The target is a lipocalin / cytosolic fatty-acid binding protein family member from Streptomycetaceae, possibly one domain of a larger protein, and the binder is a helical miniprotein of 94 residues. Every structure and every change in binding described here comes from computation, with nothing measured.

Target sequence: MASVVGRYEMTSSDDNYDAYLKAIDVGMIQRNLAGKAKPTEEISENGGRYTLKTLTALKNTEINFVLGEEFDEETFDNRKIRSTVTRDGAKLVHVQKYGENEALIVRTFTDTSMEVTYSAQDVISARTFRRI

Starting design: SEELEKKIEEKMGELVDAVYDTFLLIKEKSASEEDAKRIMELLQSIINRYDQIYRMVEAAGGDAENLRKENNPLGSLIQILMDAFAAFLARAAQ

Computed backbone of the complex, before any changes:
């Protein structure tokens, strides 16, 4: 079973990422910025507590969580939401609650890659990261 | 009107592009006097364009209410750039 711990550099993003961000009410400025960013994600774990960092040229974010335990998340567009991350085999399943709406981020890990799908309402977007 | 909103949206997008490119330049360049002058000129252009956009949104009034909420994120982005340039200048002074 592939480890989730590691560093991952984005290698592709599909044409739906902006639509996904619209579906979770991200404003135009932040969507434009997010569309230009080429993030690196770093995941570490210590004693059951996970840290997921998203690193870009202009902005870094970090979330800290225990699997299955709901936590407060500050999003890259500075909203405070309630989130839960669970593990399903080689997948990390991240549910974000935006009021009445939910977003689902599924990270699927292999020895060489992390495939990420972003879902909200009827919109699905995918990005691919390579393990570095 | 809708034409005005679209013009403002286009200018906002162009400004985000300029901020992003200038930020990359700041991070990539050596702290030379020549580079500092070039980056300062880009930053001044960005600030002038932000002021222009701000005035356009204010002049549009209620017709641009959806765009008024974007001024704060845009201003915050420019502040990040200004902070990066200040750090660049601090390196140049050493």
């Amino acid at each position: 079973m592939a480890s989730v711990v590691g560093r991952y550099e984005m290698t592709s993003s599909d044409d739906n990422y902006d639509a996904y961000l619209k579906a979770i009410d991200v404003g135009m400025i932040q969507r434009n910025l997010a569309g230009k960013a080429k993030p690196t994600e770093e995941i570490s774990e210590n004693g059951g507590r996970y840290t997921l960092k998203t690193l870009t040229a202009l902005k870094n974010t970090e979330i800290n969580f225990v699997l299955g335990e709901e936590f407060d998340e500050e999003t890259f567009d500075n909203r405070k939401i309630r989130s839960t991350v669970t593990r399903d085999g080689a997948k990390l399943v991240h549910v974000q609650k935006y009021g009445e709406n939910e977003a689902l981020i599924v990270r699927t890990f292999t020895d060489t890659s992390m495939e990420v799908t972003y879902s909200a309402q009827d919109v699905i977007s995918a990005r691919t990261f390579r393990r570095i | 009107s809708e034409e005005l909103e679209k013009k403002i949206e286009e200018k906002m997008g162009e400004l985000v592009d300029a901020v992003y490119d200038t930020f990359l330049l700041i991070k990539e360049k050596s702290a030379s006097e020549e580079d500092a002058k070039r980056i300062m000129e880009l930053l001044q252009s960005i600030i002038n364009r932000y002021d222009q956009i701000y005035r356009m949104v204010e002049a549009a009034g209620g017709d641009a209410e959806n765009l008024r909420k974007e001024n704060n994120p845009l201003g915050s982005l420019i502040q990040i750039l200004m902070d990066a340039f200040a750090a660049f200048l601090a390196r140049a002074a050493q």

The binder sets its first and third helices against a helical stretch of the target and the neighbouring loops. Along helix 1, E9 and M12 meet the target's M28, V16 lies against its I29, N32 and L33, D17 forms a salt bridge with its K36, and Y20 and F23 reach its L58. From helix 3, E70, P73 and L74 gather around the target's I29, while L77 touches its L58. Each mutant is compared with the parent sequence, meaning the best design so far.

What is the verdict on E70L: tighter, looser or the same? Far looser, the prediction says. The binder's E70 packs against the target's G27, M28 and I29 and hydrogen bonds to the backbone of the last two. Leucine cannot make those bonds, and the mutant finds no reliable placement on the target.

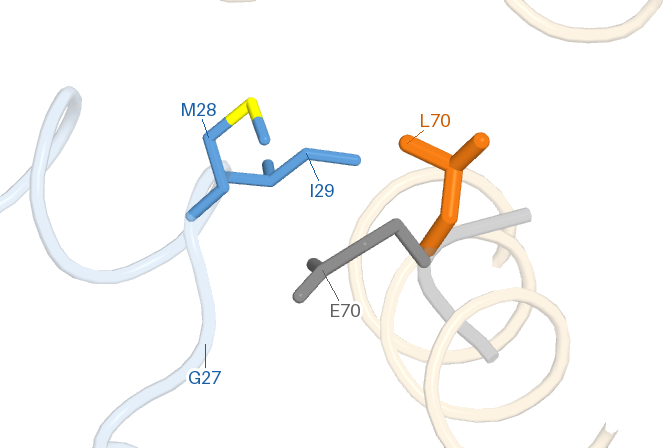
E70L beside the target's G27, M28 and I29, with the old side chain gray, the new one orange and target residues blue. Only one of the repeated predictions is pictured each time, with dashes for its possible hydrogen bonds; the text follows the consensus of the predictions, so the two can differ.

Should we worry that E9M might wreck binding? Yes, it is predicted to worsen greatly. E9, on helix 1, rests against the target's M28. Methionine might seem a natural partner for another methionine, yet no convincing complex forms. That one packing contact does not explain so large a loss.

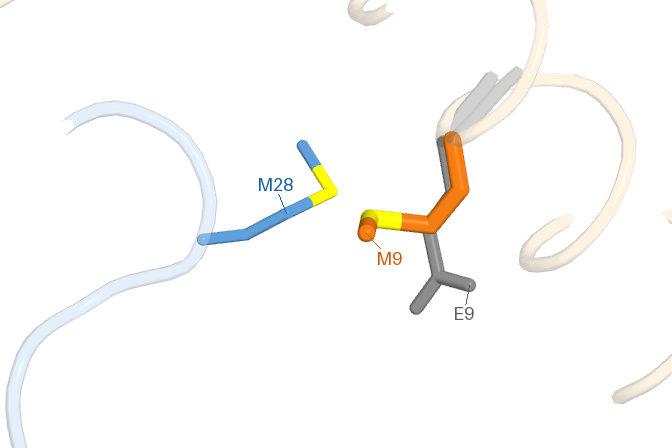
E9M near the target's M28, with the mutant laid onto the earlier design's pose.

True or false: L77Y/I80V changes binding very little? False; predicted binding improves. On helix 3, L77 touched only the target's L58, whereas Y77 also reaches I29, Q30 and L33 and hydrogen bonds to Q30. Position 80 only grazes L58 with either side chain, and the binder's Y20 loses its L58 contact. A large ring with a polar tip plausibly suits this mostly hydrophobic patch, though this mutant cannot separate the two substitutions. Both enter the parent sequence.

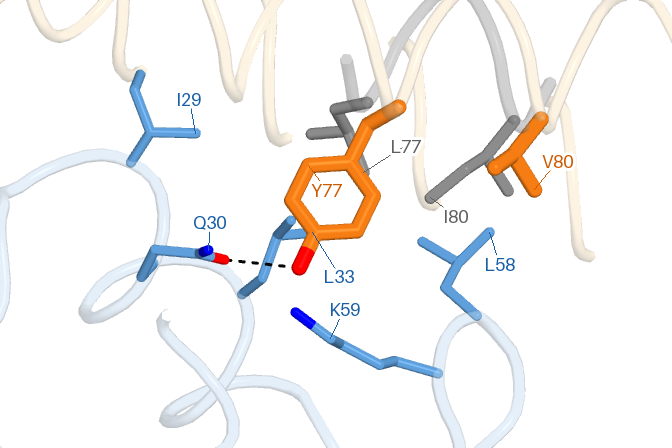
L77Y/I80V with the target's I29, Q30, L33, L58 and K59.

If we order D21E/L74F, should we expect better or worse binding? Worse. Position 21, on helix 1, has no lasting target contact before or after. L74 packed against the target's I29, but F74 makes no stable contact. Helix 1 gains contacts, including a salt bridge from E9 to the target's R31, while V16 loses I29 and Y20 loses its hydrogen bond to the target's K36 backbone. The binder seems to shift, and we keep the parent sequence.

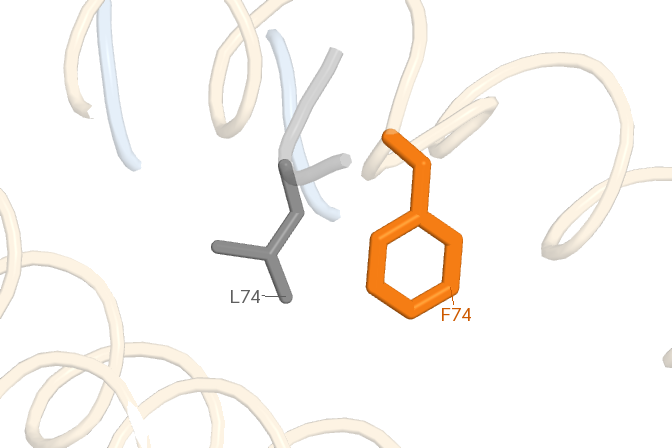
L74F, with the old binder laid onto the new pose and no target residue close enough to draw.

Is E70K favourable or unfavourable? Strongly unfavourable in the model, which cannot place the mutant with confidence. The target's M28 and I29 begin a helix, where backbone NH groups are typically exposed. The binder's glutamate probably caps them, and a positive lysine is unsuited to that job.

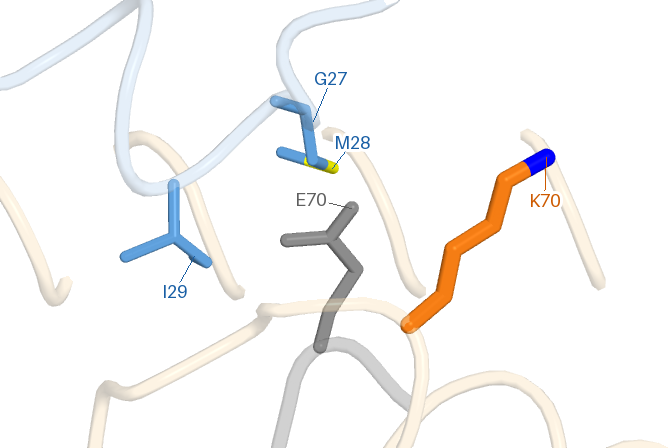
E70K near the target's G27, M28 and I29, with the mutant laid onto the earlier design's pose.

Does E70A come out tighter, looser or unchanged? Much looser by prediction, with no dependable bound arrangement. Alanine adds neither bulk nor positive charge, so simply losing the glutamate's packing and hydrogen bonds appears enough to do the damage.

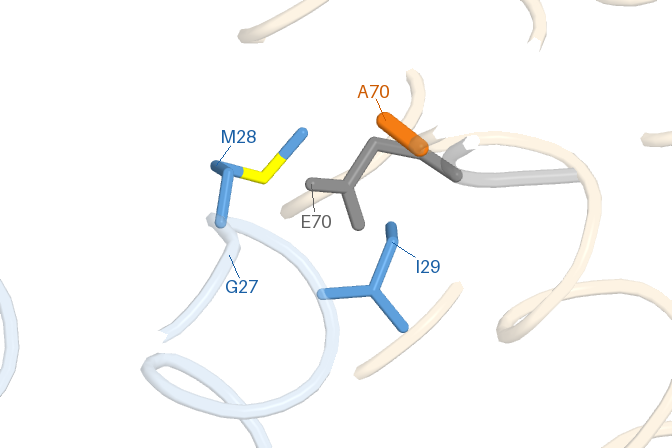
E70A with the target's G27, M28 and I29.

Is there reason to fear E70V? Yes, computed binding falls steeply, and the binder has no settled position. Valine offers a hydrophobic surface to the target's M28 and I29, but nothing to accept hydrogen bonds from their backbone.

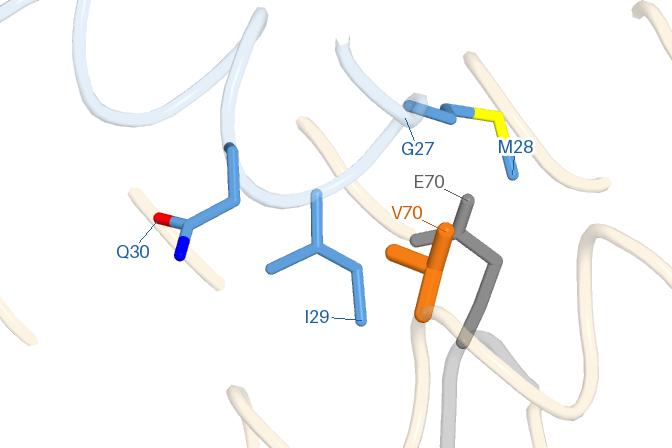
E70V with the target's G27, M28, I29 and Q30.

Is it true that Y20F makes little difference? True, as predicted. The binder's Y20 packs on the target's K36 and hydrogen bonds to its backbone. F20 gives up that bond but packs against L33, K36 and L58. The hydroxyl thus looks dispensable, perhaps because ring packing compensates. The parent sequence keeps tyrosine.

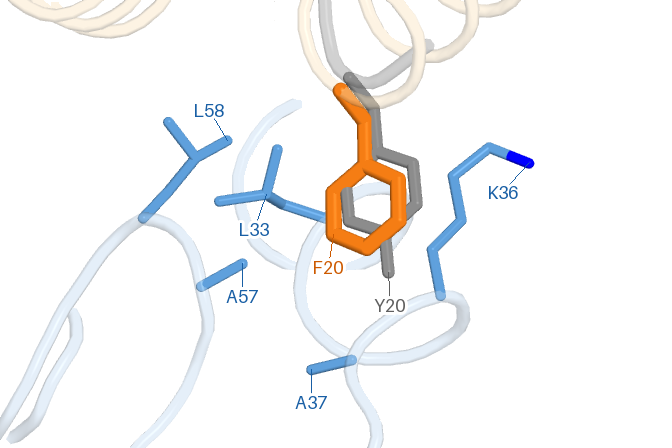
Y20F among the target's L33, K36, A37, A57 and L58.

Would K27E be a better or worse design to order? Better; predicted binding improves. Neither lysine nor glutamate at this helix 1 position holds a contact with the target, although the binder's V80 now packs on the target's L58. The charge reversal may suit a site bearing the target's K36, K38 and K59, but direct contacts do not account for the gain. K27E is carried forward.

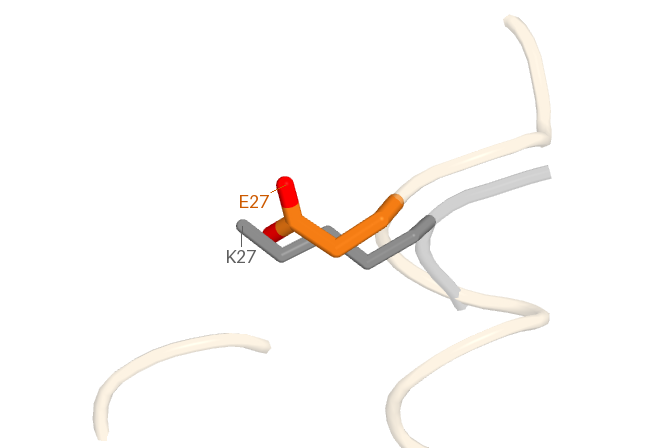
K27E, with no target residue close enough to draw.

Does E70Y count as favourable or unfavourable? Heavily unfavourable, the computation says, yielding no trustworthy complex. Tyrosine can hydrogen bond, but its bulky, neutral side chain presumably cannot reproduce the carboxylate's fit against the backbone of the target's M28 and I29.

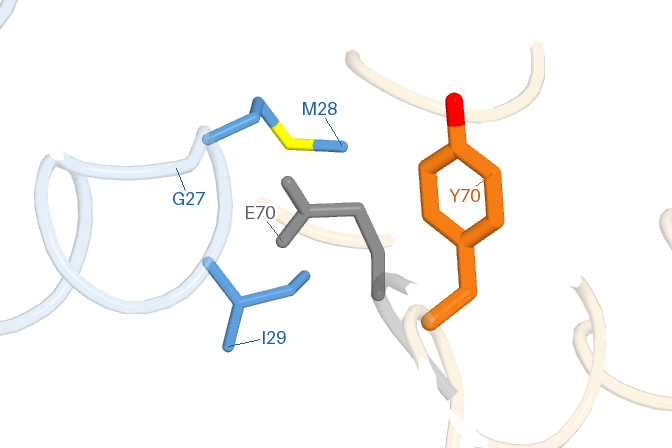
E70Y with the target's G27, M28 and I29.

How should we call Y77L: tighter, looser or the same? Far looser, by prediction. Of the tyrosine's four target partners, leucine keeps only L33, and the hydrogen bond to Q30 disappears. The binder's P73 also loses Q30, and its V80 loses L58. Since valine stays at position 80, this points to tyrosine as the main source of the earlier gain from L77Y/I80V.

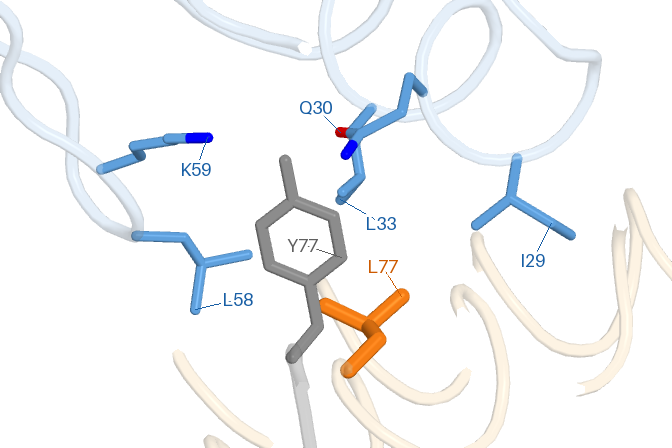
Y77L with the target's I29, Q30, L33, L58 and K59.

Should L74F on its own concern us? Yes, modelled binding drops sharply. Again position 74 loses the target's I29 and helix 1 rearranges its contacts as before. The binder's V16 and Y77 both come away from I29 too. The ring probably fits poorly where leucine sat, and the harm does not require D21E.

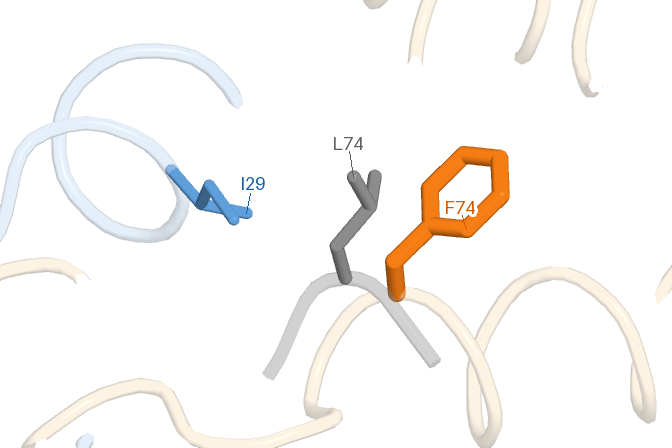
L74F beside the target's I29.

True or false: A60L/Y77L leaves binding much as it was? False; predicted binding deteriorates. Position 60, on helix 2, has no regular target contact as either residue. L77 again keeps only the target's L33, while the binder's D21 gains a salt bridge to the target's K36. The loss is milder than with Y77L alone, though no direct contact from L60 explains why.

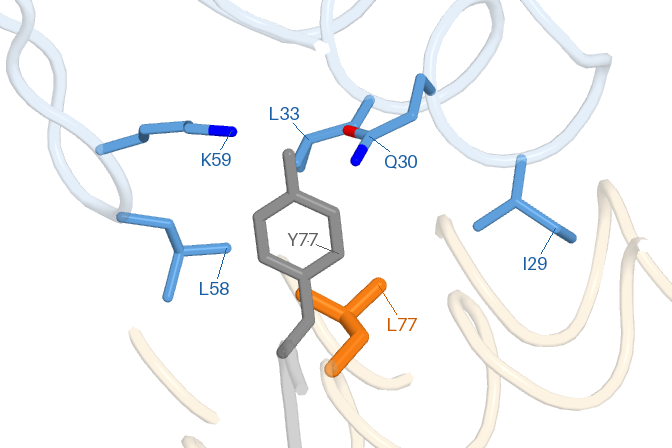
Y77L in the double mutant, with the target's I29, Q30, L33, L58 and K59.

Would ordering L24S/P73S get us a better or worse binder? Worse, we expect. On helix 1, L24 only brushed the target's A57, and S24 has no lasting contact. On helix 3, S73 keeps the target's I29 but loses Q30. The binder's M12, Y20 and V80 each lose a hydrophobic contact too. Two small polar residues may loosen the packing, but neither can be blamed alone.

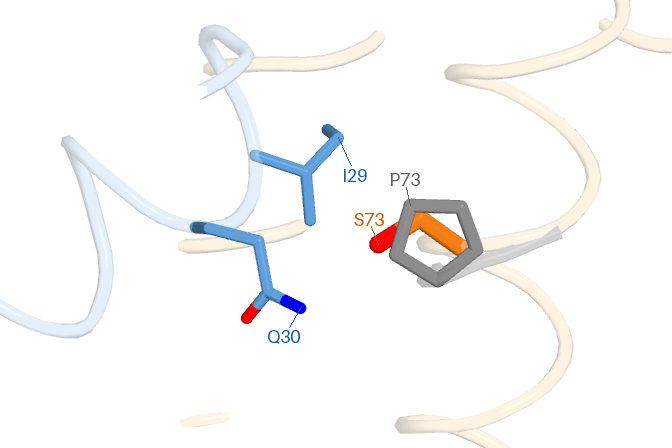
P73S with the target's I29 and Q30.

Is D17S favourable or unfavourable? Neither; it looks neutral in the model. Serine replaces the salt bridge to the target's K36 with a hydrogen bond and still packs against it. One helical turn along, the binder's D21 takes up a salt bridge with that lysine, which may compensate. The parent sequence retains D17.

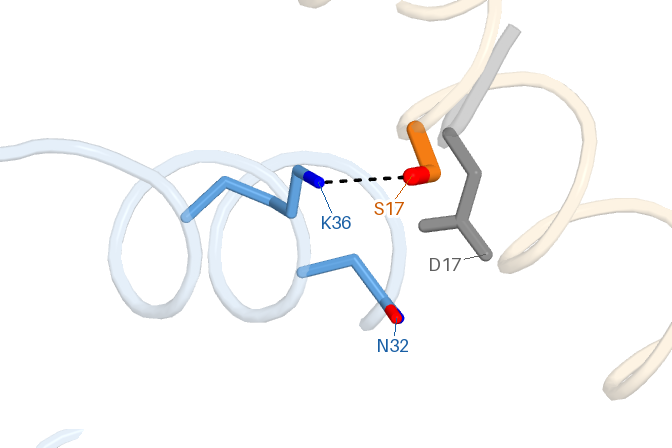
D17S with the target's N32 and K36.

And the verdict on G13V? Tighter, the prediction says. Glycine on helix 1 hardly reaches the target's M28 and N32, whereas valine packs against N32. It probably fills a gap, and replacing a flexible glycine may also steady the helix. G13V joins the parent sequence.

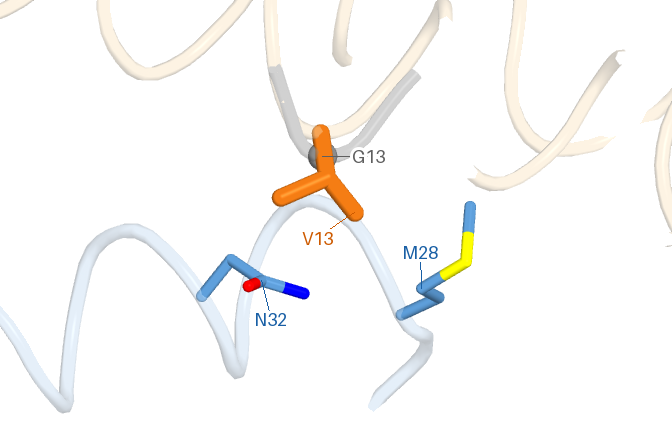
G13V with the target's M28 and N32.

Need we worry about E9I? Yes, binding is predicted to weaken. Isoleucine still packs on the target's M28, and the binder's V13 gains that contact, but M12 loses it, while P73 and L74 lose the target's I29. Both hydrophobic replacements for E9 fare poorly, suggesting that its charge or polarity helps seat the binder.

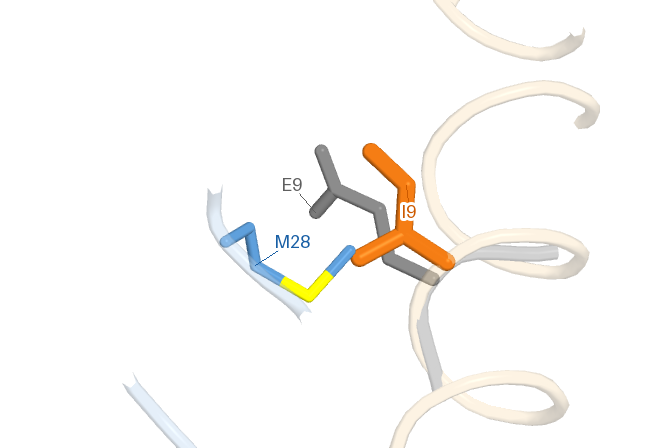
E9I beside the target's M28.

The best design overall carries G13V/K27E/L77Y/I80V. It is predicted to bind far better than the starting design, with a confidently modelled interface.

Final design: SEELEKKIEEKMVELVDAVYDTFLLIEEKSASEEDAKRIMELLQSIINRYDQIYRMVEAAGGDAENLRKENNPLGSYIQVLMDAFAAFLARAAQ

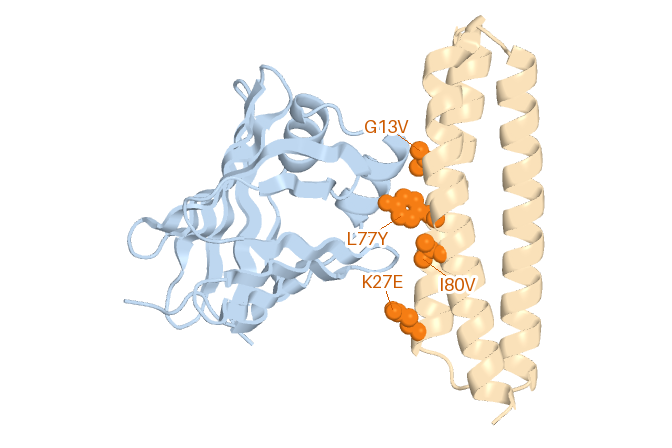
The whole final complex, with the target pale blue, the binder pale orange and the side chains that differ from the start as orange spheres.

So what does this target want from a binder? The predictions favor glutamate at binder position 70, hydrogen bonding to the backbone of the target's M28 and I29; leucine, lysine, alanine, valine and tyrosine each lose the modelled complex. They favor tyrosine at 77, spanning the target's I29, Q30, L33 and L58, with leucine at 74 against I29 and valine at 13 against N32. The binder's M12, V16, F23, P73 and V80 supply further hydrophobic packing, though none was varied alone.

There is more freedom near the target's K36, where binder position 20 accepts either tyrosine or phenylalanine and position 17 either aspartate or serine. Glutamate is preferred to lysine at 27, even without direct contact. The predictions argue against methionine or isoleucine in place of E9, phenylalanine at 74, leucine at 77, and serine at 24 and 73 together.